# Designing an antibody Fv against 4-hydroxy-tetrahydrodipicolinate reductase

Our target was 4-hydroxy-tetrahydrodipicolinate reductase from Frankliniella fusca.

Target sequence, whose residues carry no prefix: MVQQQERCRRAGCRLALMAVFEEFNKKGEIIPYIKAKEISVGDVFVPIVIGKCMTKFGERLYADVNIEEVKKRLVLPKRYSDFPEGNVLMLNREIERNCPPKIKAVARCGEGFRWEMKQHGEEFDAAAAKDI

Starting Fv, numbered sequentially along the heavy (H:) and light (L:) chains: VH: DVQLQESGPSLVKPSQTLSLTCSVTGDTKSSRYSSWIRKFPGNRLEYMGYVLRNGSTDYNPSLKSRISITRDTSKNQYYLDLNSVTTEDTATYYCANPSSSYWGQGTLVTVSA VL: DIVLTQSPATLSVTPGNSVSLSCRASQSISTNLHWYQQKSHESPRLLIKAASTRASGIPSRFSGSGSGTDFTLSINSVETEDFGMYFCQQALDDIRTFGGGTKLEIK

Computed backbone of the complex, before any changes:
């Protein structure tokens, strides 16, 4: 008696196509950026995803965050652009596990900020540089 | 946990400045954006503008020459000044954040001779 | 300038029935759209954020859908406390704009 083929192969094919369609449709997503004027020293953000994007000024590390019910993109300074892809993947795994890191604007640095990152559950030191 | 309350005059004469105060209570949920929104007779809502914790502002272009939004962090208050009002500025004024889960109760301001 | 057009202006419904409210944007705003409810003598209340996500404490009979320029707020089995005004708000620009509103009233 010939065993019937499992439907897992057909179901897996449909799931793969659904993922392709979802990826294509996400290309139309518009995420507003956080402007520098919106950031103060001492601000803490909790990423919902971390990635790299190409800008007209080169590749940049970014974090998407929720700001008062709006998803916004925080683009980090050029000095963070060589952050390894393996570390990006590791941080995104932690976010998927509901253990997101925190990042804090700890000082002004040129036209932007110096940032610090701590793991989920750690507290930042209180003595951040003042934003004036 | 955050509460906002508007205060100020309920009647303003044309050509004068409408000045309102928003008092904010609550702590860890303070918004980054301190904004003013108004509702005209006939149920039209208009987003007027905001001030950030660092004093930076942005305003609705339709109001840009007449509006000022400021804050006093020591008092947990922020303010609306709308210059050169006309009867068309009669509305209920709300303080809120831009995507607001938190709105004040609103205060009706009538502009009338 | 992003203009939001809501329709219908007034929607009469018997409690227990379901309704859909439309909001159309003059240009694509992706999913950057919020829905608010305002009952008489109350402040607006956030119902739906980012086109489809219910705000905290909002009953499951409210749902949102759409992206780009066409958005829908659905109320399944309208209850008497649901009557009032409904507004959409675009959240793509920091200076938000609102639709003209839909009045939901008892039939």
């Amino acid at each position: 008696m010939v065993q019937q083929q499992e439907r897992c192969r057909r179901a897996g094919c449909r799931l793969a196509l659904m993922a392709v369609f979802e990826e294509f449709n996400k290309k139309g997503e518009i995420i507003p950026y956080i402007k520098a004027k919106e950031i103060s020293v001492g601000d803490v953000f909790v990423p919902i995803v971390i990635g790299k994007c190409m800008t007209k000024f080169g590749e940049r590390l970014y974090a998407d965050v929720n700001i008062e019910e709006v998803k916004k993109r925080l683009v980090l300074p050029k000095r963070y652009s060589d952050f390894p892809e393996g570390n990006v993947l590791m941080l995104n795994r932690e976010i998927e596990r509901n253990c997101p890191p925190k990042i804090k604007a700890v000082a002004r640095c040129g036209e932007g900020f110096r940032w610090e990152m701590k793991q989920h559950g750690e507290e930042f030191d209180a003595a951040a540089a003042k934003d004036i | 946990d955050v509460q906002l309350q508007e205060s100020g005059p309920s009647l303003v004469k044309p050509s004068q400045t409408l000045s309102l105060t928003c008092s904010v209570t609550g702590d860890t949920k303070s918004s980054r954006y301190s904004s003013w929104i108004r509702k005209f007779p006939g149920n039209r809502l208009e987003y007027m503008g905001y001030v950030l914790r660092n004093g930076s502002t942005d305003y609705n272009p339709s109001l840009k020459s007449r509006i000022s939004i400021t804050r006093d962090t020591s008092k947990n208050q922020y303010y609306l000044d709308l210059n050169s009002v006309t009867t068309e500025d009669t509305a209920t004024y709300y303080c809120a954040n831009p995507s607001s889960s938190y709105w004040g109760q609103g205060t009706l301001v009538t502009v009338s001779a | 300038d992003i203009v939001l057009t809501q329709s219908p202006a007034t929607l009469s419904v018997t409690p227990g029935n379901s309704v859909s409210l439309s909001c159309r944007a003059s240009q694509s705003i992706s999913t950057n759209l919020h829905w608010y409810q305002q009952k008489s003598h109350e402040s607006p209340r956030l119902l739906i954020k980012a086109a489809s996500t219910r705000a905290s404490g909002i009953p499951s009979r409210f749902s949102g859908s759409g992206s780009g320029t066409d958005f829908t707020l659905s109320i399944n089995s309208v209850e008497t406390e649901d009557f009032g005004m409904y507004f959409c708000q675009q959240a793509l620009d920091d200076i938000r704009t609102f639709g003209g509103g839909t009045k939901l009233e008892i039939k």

Every structure and binding effect that follows was inferred by computation, and none was observed in an experiment.

## The loops facing Lys37 and Glu68

Let's begin with H:Ser56→Lys, in CDR-H2, where the serine rested against the target's Lys37. This variant was predicted to bind far more weakly than the starting design, which remained the current lead. No reliable bound arrangement emerged, so we can only infer the cause, but placing one lysine beside another probably brought both repulsion and crowding.

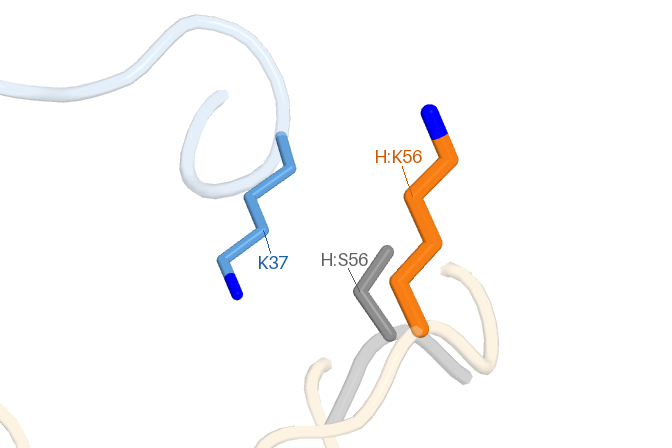
H:Ser56→Lys beside Lys37, with the old side chain in gray, the new one in orange and the target in blue. Each close-up shows one of several predicted models, with close polar atoms joined by dashes; the discussion ignores those that don't recur across predictions.

The next variant combined H:Thr57→Glu, H:Ser99→Asn and L:Leu92→Val. The backbone of H:Thr57 had hydrogen-bonded to Lys37, H:Ser99 had bonded to the Glu68 backbone while touching Glu69, and L:Leu92 had leaned on Ile30. The trio underperformed badly in silico and was dropped. With its placement on the target uncertain, the contacts could not tell us which substitution was responsible.

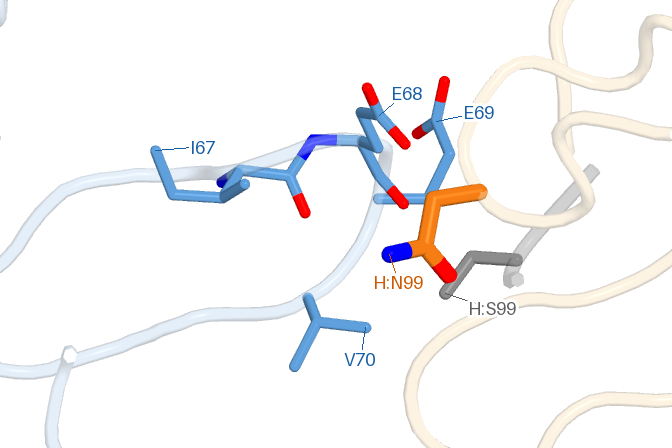
H:Ser99→Asn, overlaid on the earlier design's pose, with Ile67, Glu68, Glu69 and Val70.

What about H:Tyr33→Met with L:Leu92→Phe? The tyrosine had hydrogen-bonded to Glu38 and Lys72, and held Glu68 through packing and a main-chain bond. The leucine, remember, lay against Ile30. This pair was predicted to bind far worse and was set aside. It yielded no dependable complex. Methionine lacks the tyrosine's hydroxyl, a plausible cost, although the bulkier phenylalanine may also have mattered.

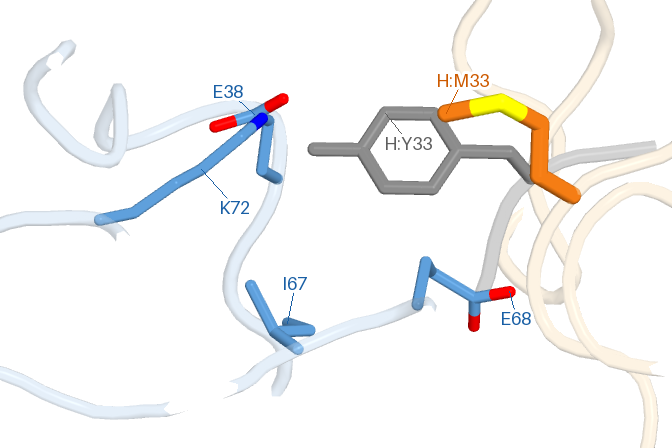
H:Tyr33→Met among Glu38, Ile67, Glu68 and Lys72.

Then came H:Arg32→Tyr and H:Ser99→Tyr. The arginine, in CDR-H1, had formed a salt bridge with Asp43, touched Phe45 and bonded through its backbone to Glu68, while the serine met Glu68 and Glu69. By the score, the result was far inferior, so the starting design stayed. The modelled binding mode was too uncertain to read. Losing a positive charge near Asp43, or crowding CDR-H3 with a ring, could each explain the decline.

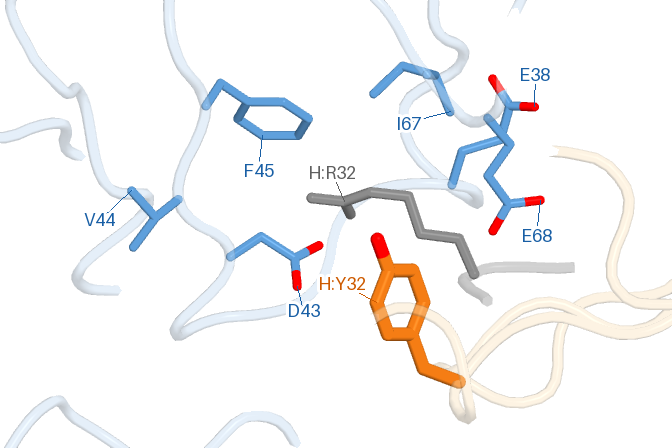
H:Arg32→Tyr, overlaid on the earlier design's pose, near Asp43, Phe45, Ile67 and Glu68.

## CDR-H3 and the Glu68–Glu69 loop

Now consider three neighbors changed together: H:Asn97→Leu, H:Pro98→Lys and H:Ser99→Gly. The first two had only grazed Glu68, whereas the serine had bonded to its backbone and touched Glu69. This variant was predicted to bind more tightly and became the current lead, carrying all three substitutions forward.

H:Leu97 made no lasting target contact, H:Lys98 lay against Glu68, and H:Gly99 bonded to Glu68 through its own backbone. In the light chain, L:His34 gained a hydrogen bond to the Glu69 backbone, and L:Leu46 settled against that residue. Perhaps a more pliable, more positive loop accommodated the acidic pair better, though we cannot credit any one substitution.

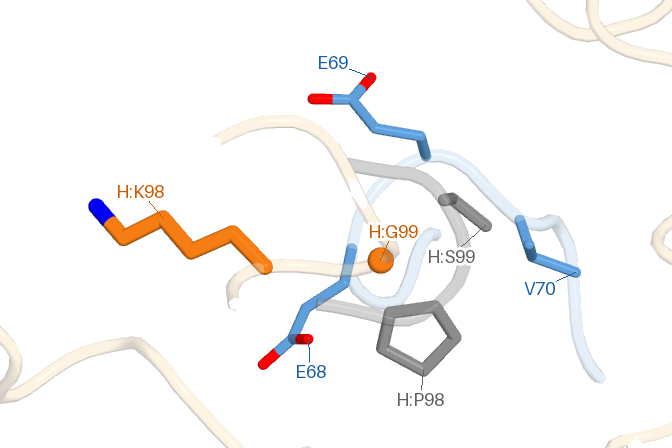
H:Ser99→Gly and H:Pro98→Lys beside Glu68, Glu69 and Val70.

## CDR-H2 and the surface around Glu38

On that background came H:Leu52→Tyr, H:Asp58→Gln and H:Ser101→Lys. The leucine had touched Glu38, the aspartate had paired with Lys35, and the serine had brushed Glu69. Predicted binding was about the same, and the current lead stood.

Yet much had moved. H:Tyr52 hydrogen-bonded to Asp43 and the Glu38 backbone, H:Tyr50 engaged Glu38, and H:Lys101 formed a salt bridge with Glu69. Meanwhile, H:Gln58 gave up the bridge to Lys35, and L:Asp94 lost its bridge to Lys72, along with its unfavorable closeness to Glu38. The gains and losses may simply have cancelled.

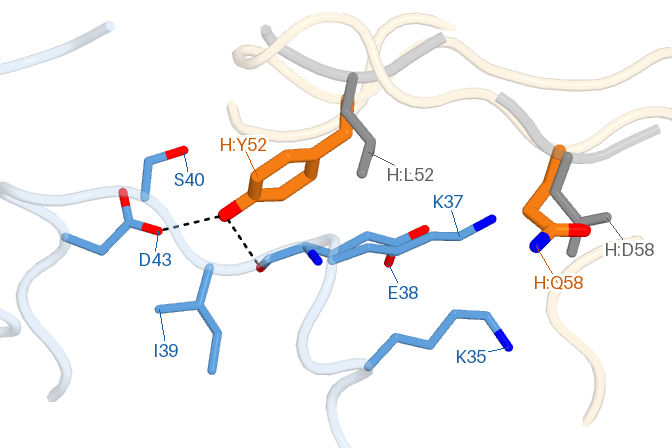
H:Leu52→Tyr and H:Asp58→Gln with Lys35, Lys37, Glu38 and Asp43.

Another variant paired H:Arg53→Lys with H:Ser56→Ala, at residues that had bridged to Asp43 and touched Lys37, respectively. It performed about level with the current lead in silico and was not kept. H:Ala56 still touched Lys37, but H:Lys53 had no persistent partner. Apparently, neither that salt bridge nor the serine hydroxyl was essential.

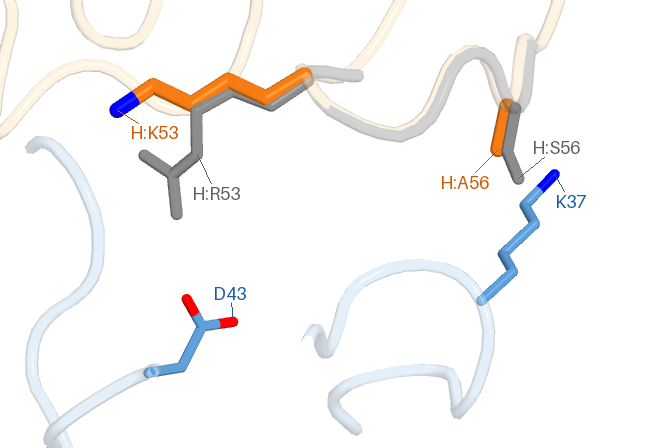
H:Arg53→Lys and H:Ser56→Ala with Lys37 and Asp43.

Take next H:Tyr50→Lys with L:Leu92→Trp. The tyrosine had scarcely reached Glu38, and the leucine by now lay on both Ile30 and Pro32. The variant was predicted to bind much more weakly and was discarded. H:Lys50 sat near the like-charged Lys72, which lost its hydrogen bond with H:Tyr33. L:Trp92 kept only Pro32, and L:Ser30 also let go of Ile30. Repulsion and a loosened hold on Ile30 probably outweighed new contacts with Lys37 and Glu29.

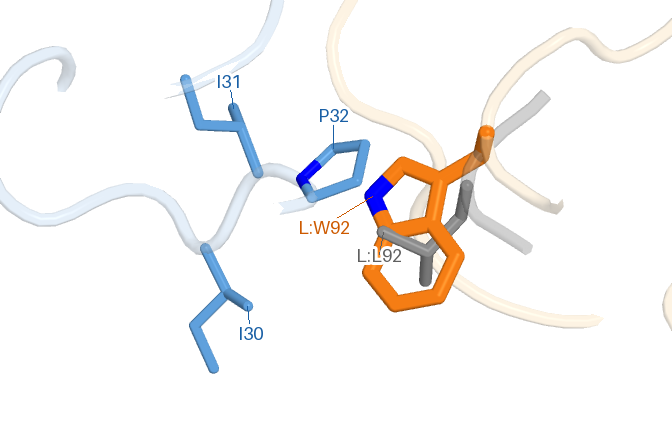
L:Leu92→Trp beside Ile30, Ile31 and Pro32.

H:Ser30→Thr and H:Leu52→Ala followed, replacing a serine that skimmed Glu68 and the leucine against Glu38. This pair outperformed the current lead in silico, and both substitutions were carried forward.

H:Thr30 remained peripheral and H:Ala52 still touched Glu38, while H:Arg32 stopped packing against Glu68. H:Tyr50 now lay against Glu38 and hydrogen-bonded to it and to Lys35. The alanine may have let that tyrosine settle in. But recall that H:Tyr50 also engaged Glu38 in the H:Tyr52 variant, with no net gain, so the hold on Lys35 or the threonine may have mattered too.

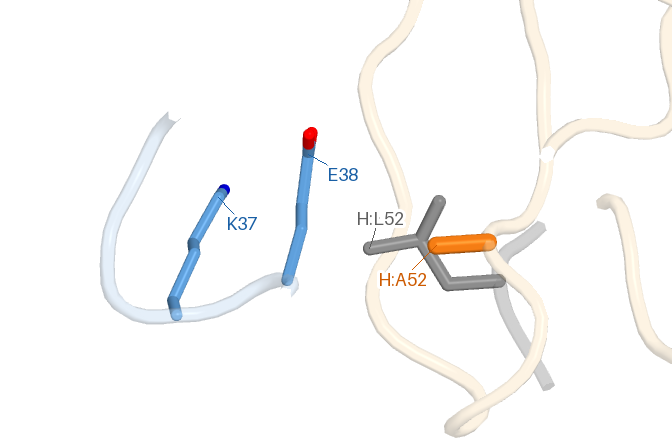
H:Leu52→Ala next to Lys37 and Glu38.

## The acidic patches and the Ile30 edge

Back in CDR-H3, H:Ser100→Gly removed a side chain from a residue that had only marginal contact with Glu68 and Glu69. The variant was superior by the score and became the current lead. Here we can credit a single substitution, yet the contacts offered no explanation, since the glycine made no consistent contact with the target. Extra backbone freedom is one possibility.

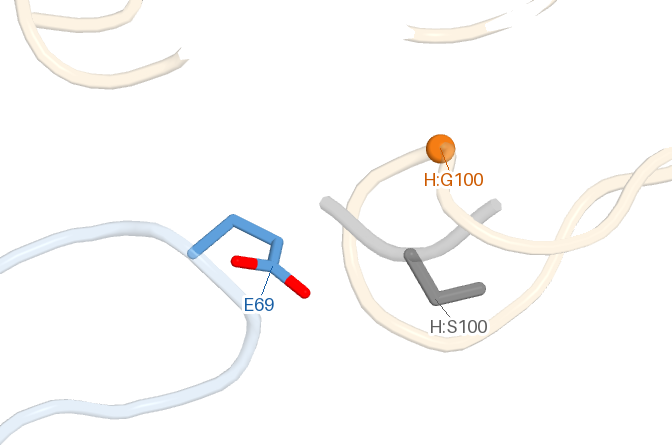
H:Ser100→Gly near Glu69.

Both chains changed with H:Arg53→Ile, H:Gly99→Arg and L:Ser30→Arg. H:Arg53 had paired with Asp43, the glycine backbone had bonded to Glu68, and L:Ser30 had nestled against Glu29 and Ile30, bonding to the latter's backbone. The combination was predicted to bind far worse and went no further. It could not be placed convincingly on the target. Since losing the H:Arg53 bridge had been tolerated before, crowding by the new arginines was a reasonable suspect, despite the acidic residues nearby.

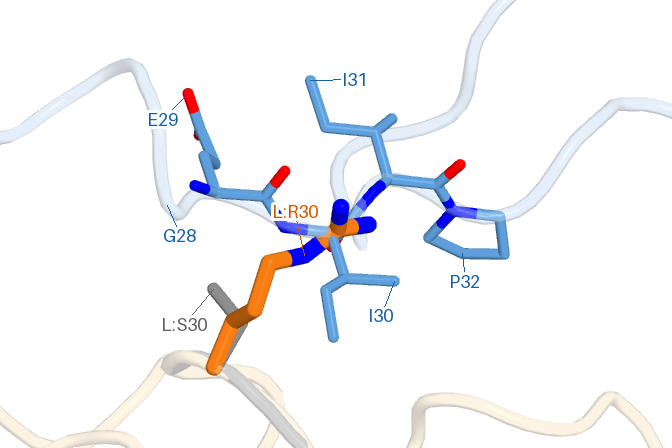
L:Ser30→Arg, overlaid on the earlier design's pose, along the target from Gly28 to Pro32.

And H:Tyr50→Glu with H:Gly99→Tyr? The tyrosine had been bonding to Lys35 and Glu38, and the glycine to Glu68. This variant greatly underperformed in silico, leaving the current lead in place. There was no trustworthy complex to inspect, but the glutamate might have repelled Glu38, and the ring might have crowded CDR-H3.

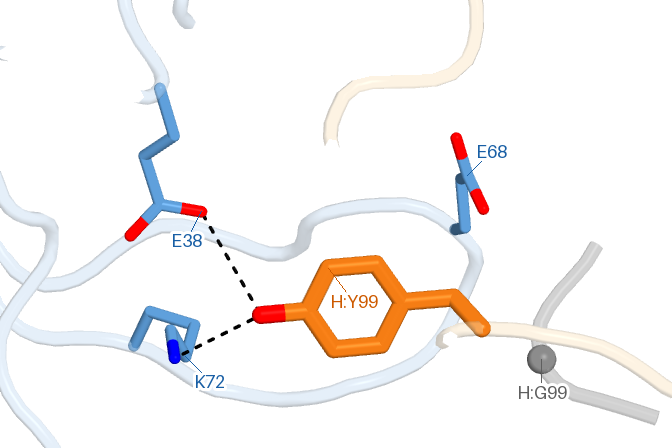
H:Gly99→Tyr with Glu38, Glu68 and Lys72.

In CDR-H1, one variant combined H:Ser31→Asp, H:Arg32→Lys and H:Tyr33→Phe. The serine had hardly touched Glu68. The arginine had bridged to Asp43, bonded to the Glu38 backbone and lain against Phe45, Ile67 and Ile132. The tyrosine had bonded to Glu38 and touched Ile67, and both it and the arginine had held Glu68 through their backbones. The variant was predicted to bind more weakly and was not retained.

H:Asp31 found no stable partner, and H:Lys32 merely brushed Glu68. H:Phe33 still packed but lost the hydrogen bonds, and contacts with Glu69 fell away elsewhere. These substitutions look conservative, but the interface probably relied on the very groups they removed, the guanidinium and the phenolic hydroxyl.

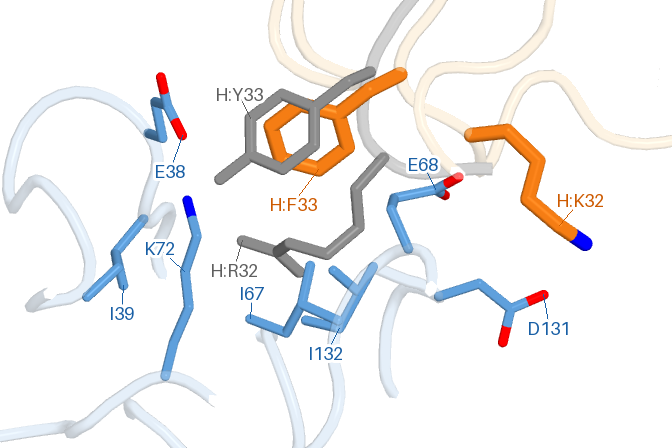
H:Arg32→Lys and H:Tyr33→Phe among Glu38, Ile67, Glu68, Lys72 and Ile132.

Consider also H:Tyr50→Gly, H:Arg53→Gly and L:Ser28→Phe. The tyrosine had held Lys35 and Glu38, the arginine had paired with Asp43, and the serine had just grazed Ile30. This variant was far inferior by the score and was dropped. No credible bound structure emerged. Stripping two large side chains from CDR-H2 plausibly cost both contacts and loop shape, although the phenylalanine could have contributed.

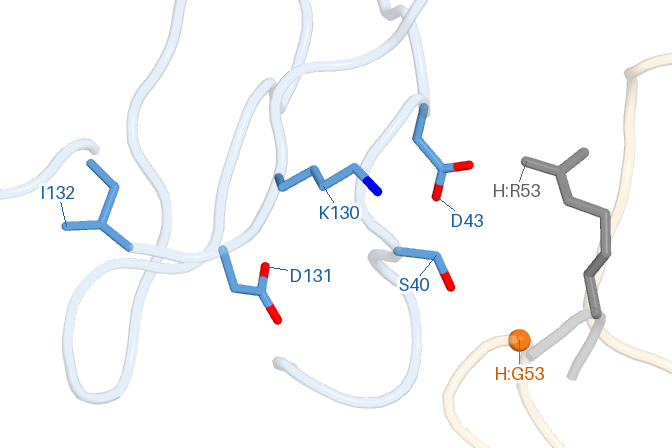
H:Arg53→Gly near Ser40, Asp43, Lys130, Asp131 and Ile132.

## The interface as a whole

The best design overall carried H:Ser30→Thr, H:Leu52→Ala, H:Asn97→Leu, H:Pro98→Lys, H:Ser99→Gly and H:Ser100→Gly. It was predicted to bind far better than the starting design, and its interface was modelled with confidence.

Final sequence: VH: DVQLQESGPSLVKPSQTLSLTCSVTGDTKTSRYSSWIRKFPGNRLEYMGYVARNGSTDYNPSLKSRISITRDTSKNQYYLDLNSVTTEDTATYYCALKGGSYWGQGTLVTVSA VL: DIVLTQSPATLSVTPGNSVSLSCRASQSISTNLHWYQQKSHESPRLLIKAASTRASGIPSRFSGSGSGTDFTLSINSVETEDFGMYFCQQALDDIRTFGGGTKLEIK

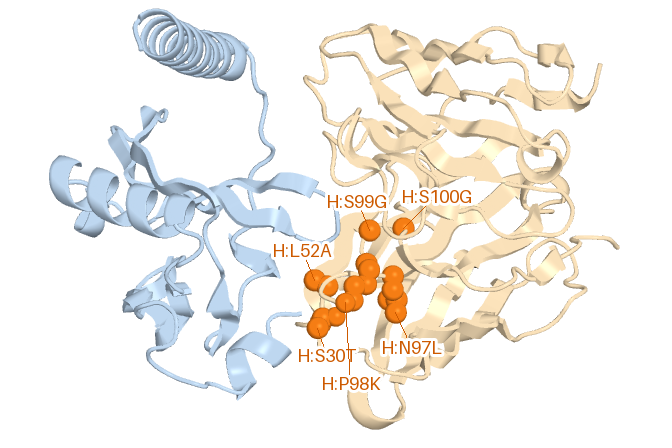
The final complex, with the target in pale blue, the binder in pale orange and the side chains that differ from the start as orange spheres.

So what did this target want? The predictions favored an arginine at H:32, spanning Asp43 and the hydrophobic Phe45, Ile67 and Ile132, and tyrosines at H:33 and H:50, hydrogen-bonding to Glu38. Around these, they favored small residues: alanine at H:52, serine or alanine at H:56, and glycines at H:99 and H:100, following a lysine at H:98. Of the retained substitutions, only H:Ser100→Gly was tested alone.

In the model, L:Ser30, L:Asn32 and L:Leu92 held Ile30 through hydrogen bonds to its backbone and aliphatic packing. Complementary charges completed the site, with H:Asp58 and L:Asp94 facing Lys35, the latter also reaching Lys72, and L:Lys49 facing Glu69.

The predictions argued most directly against a lysine at H:56, beside Lys37. With the caution that combined substitutions deserve, they also disfavored anything larger than serine at H:99, valine or an aromatic ring at L:92, and replacing H:Arg32, H:Tyr33 or H:Tyr50. What they favored was keeping those large polar side chains and giving them small neighbors.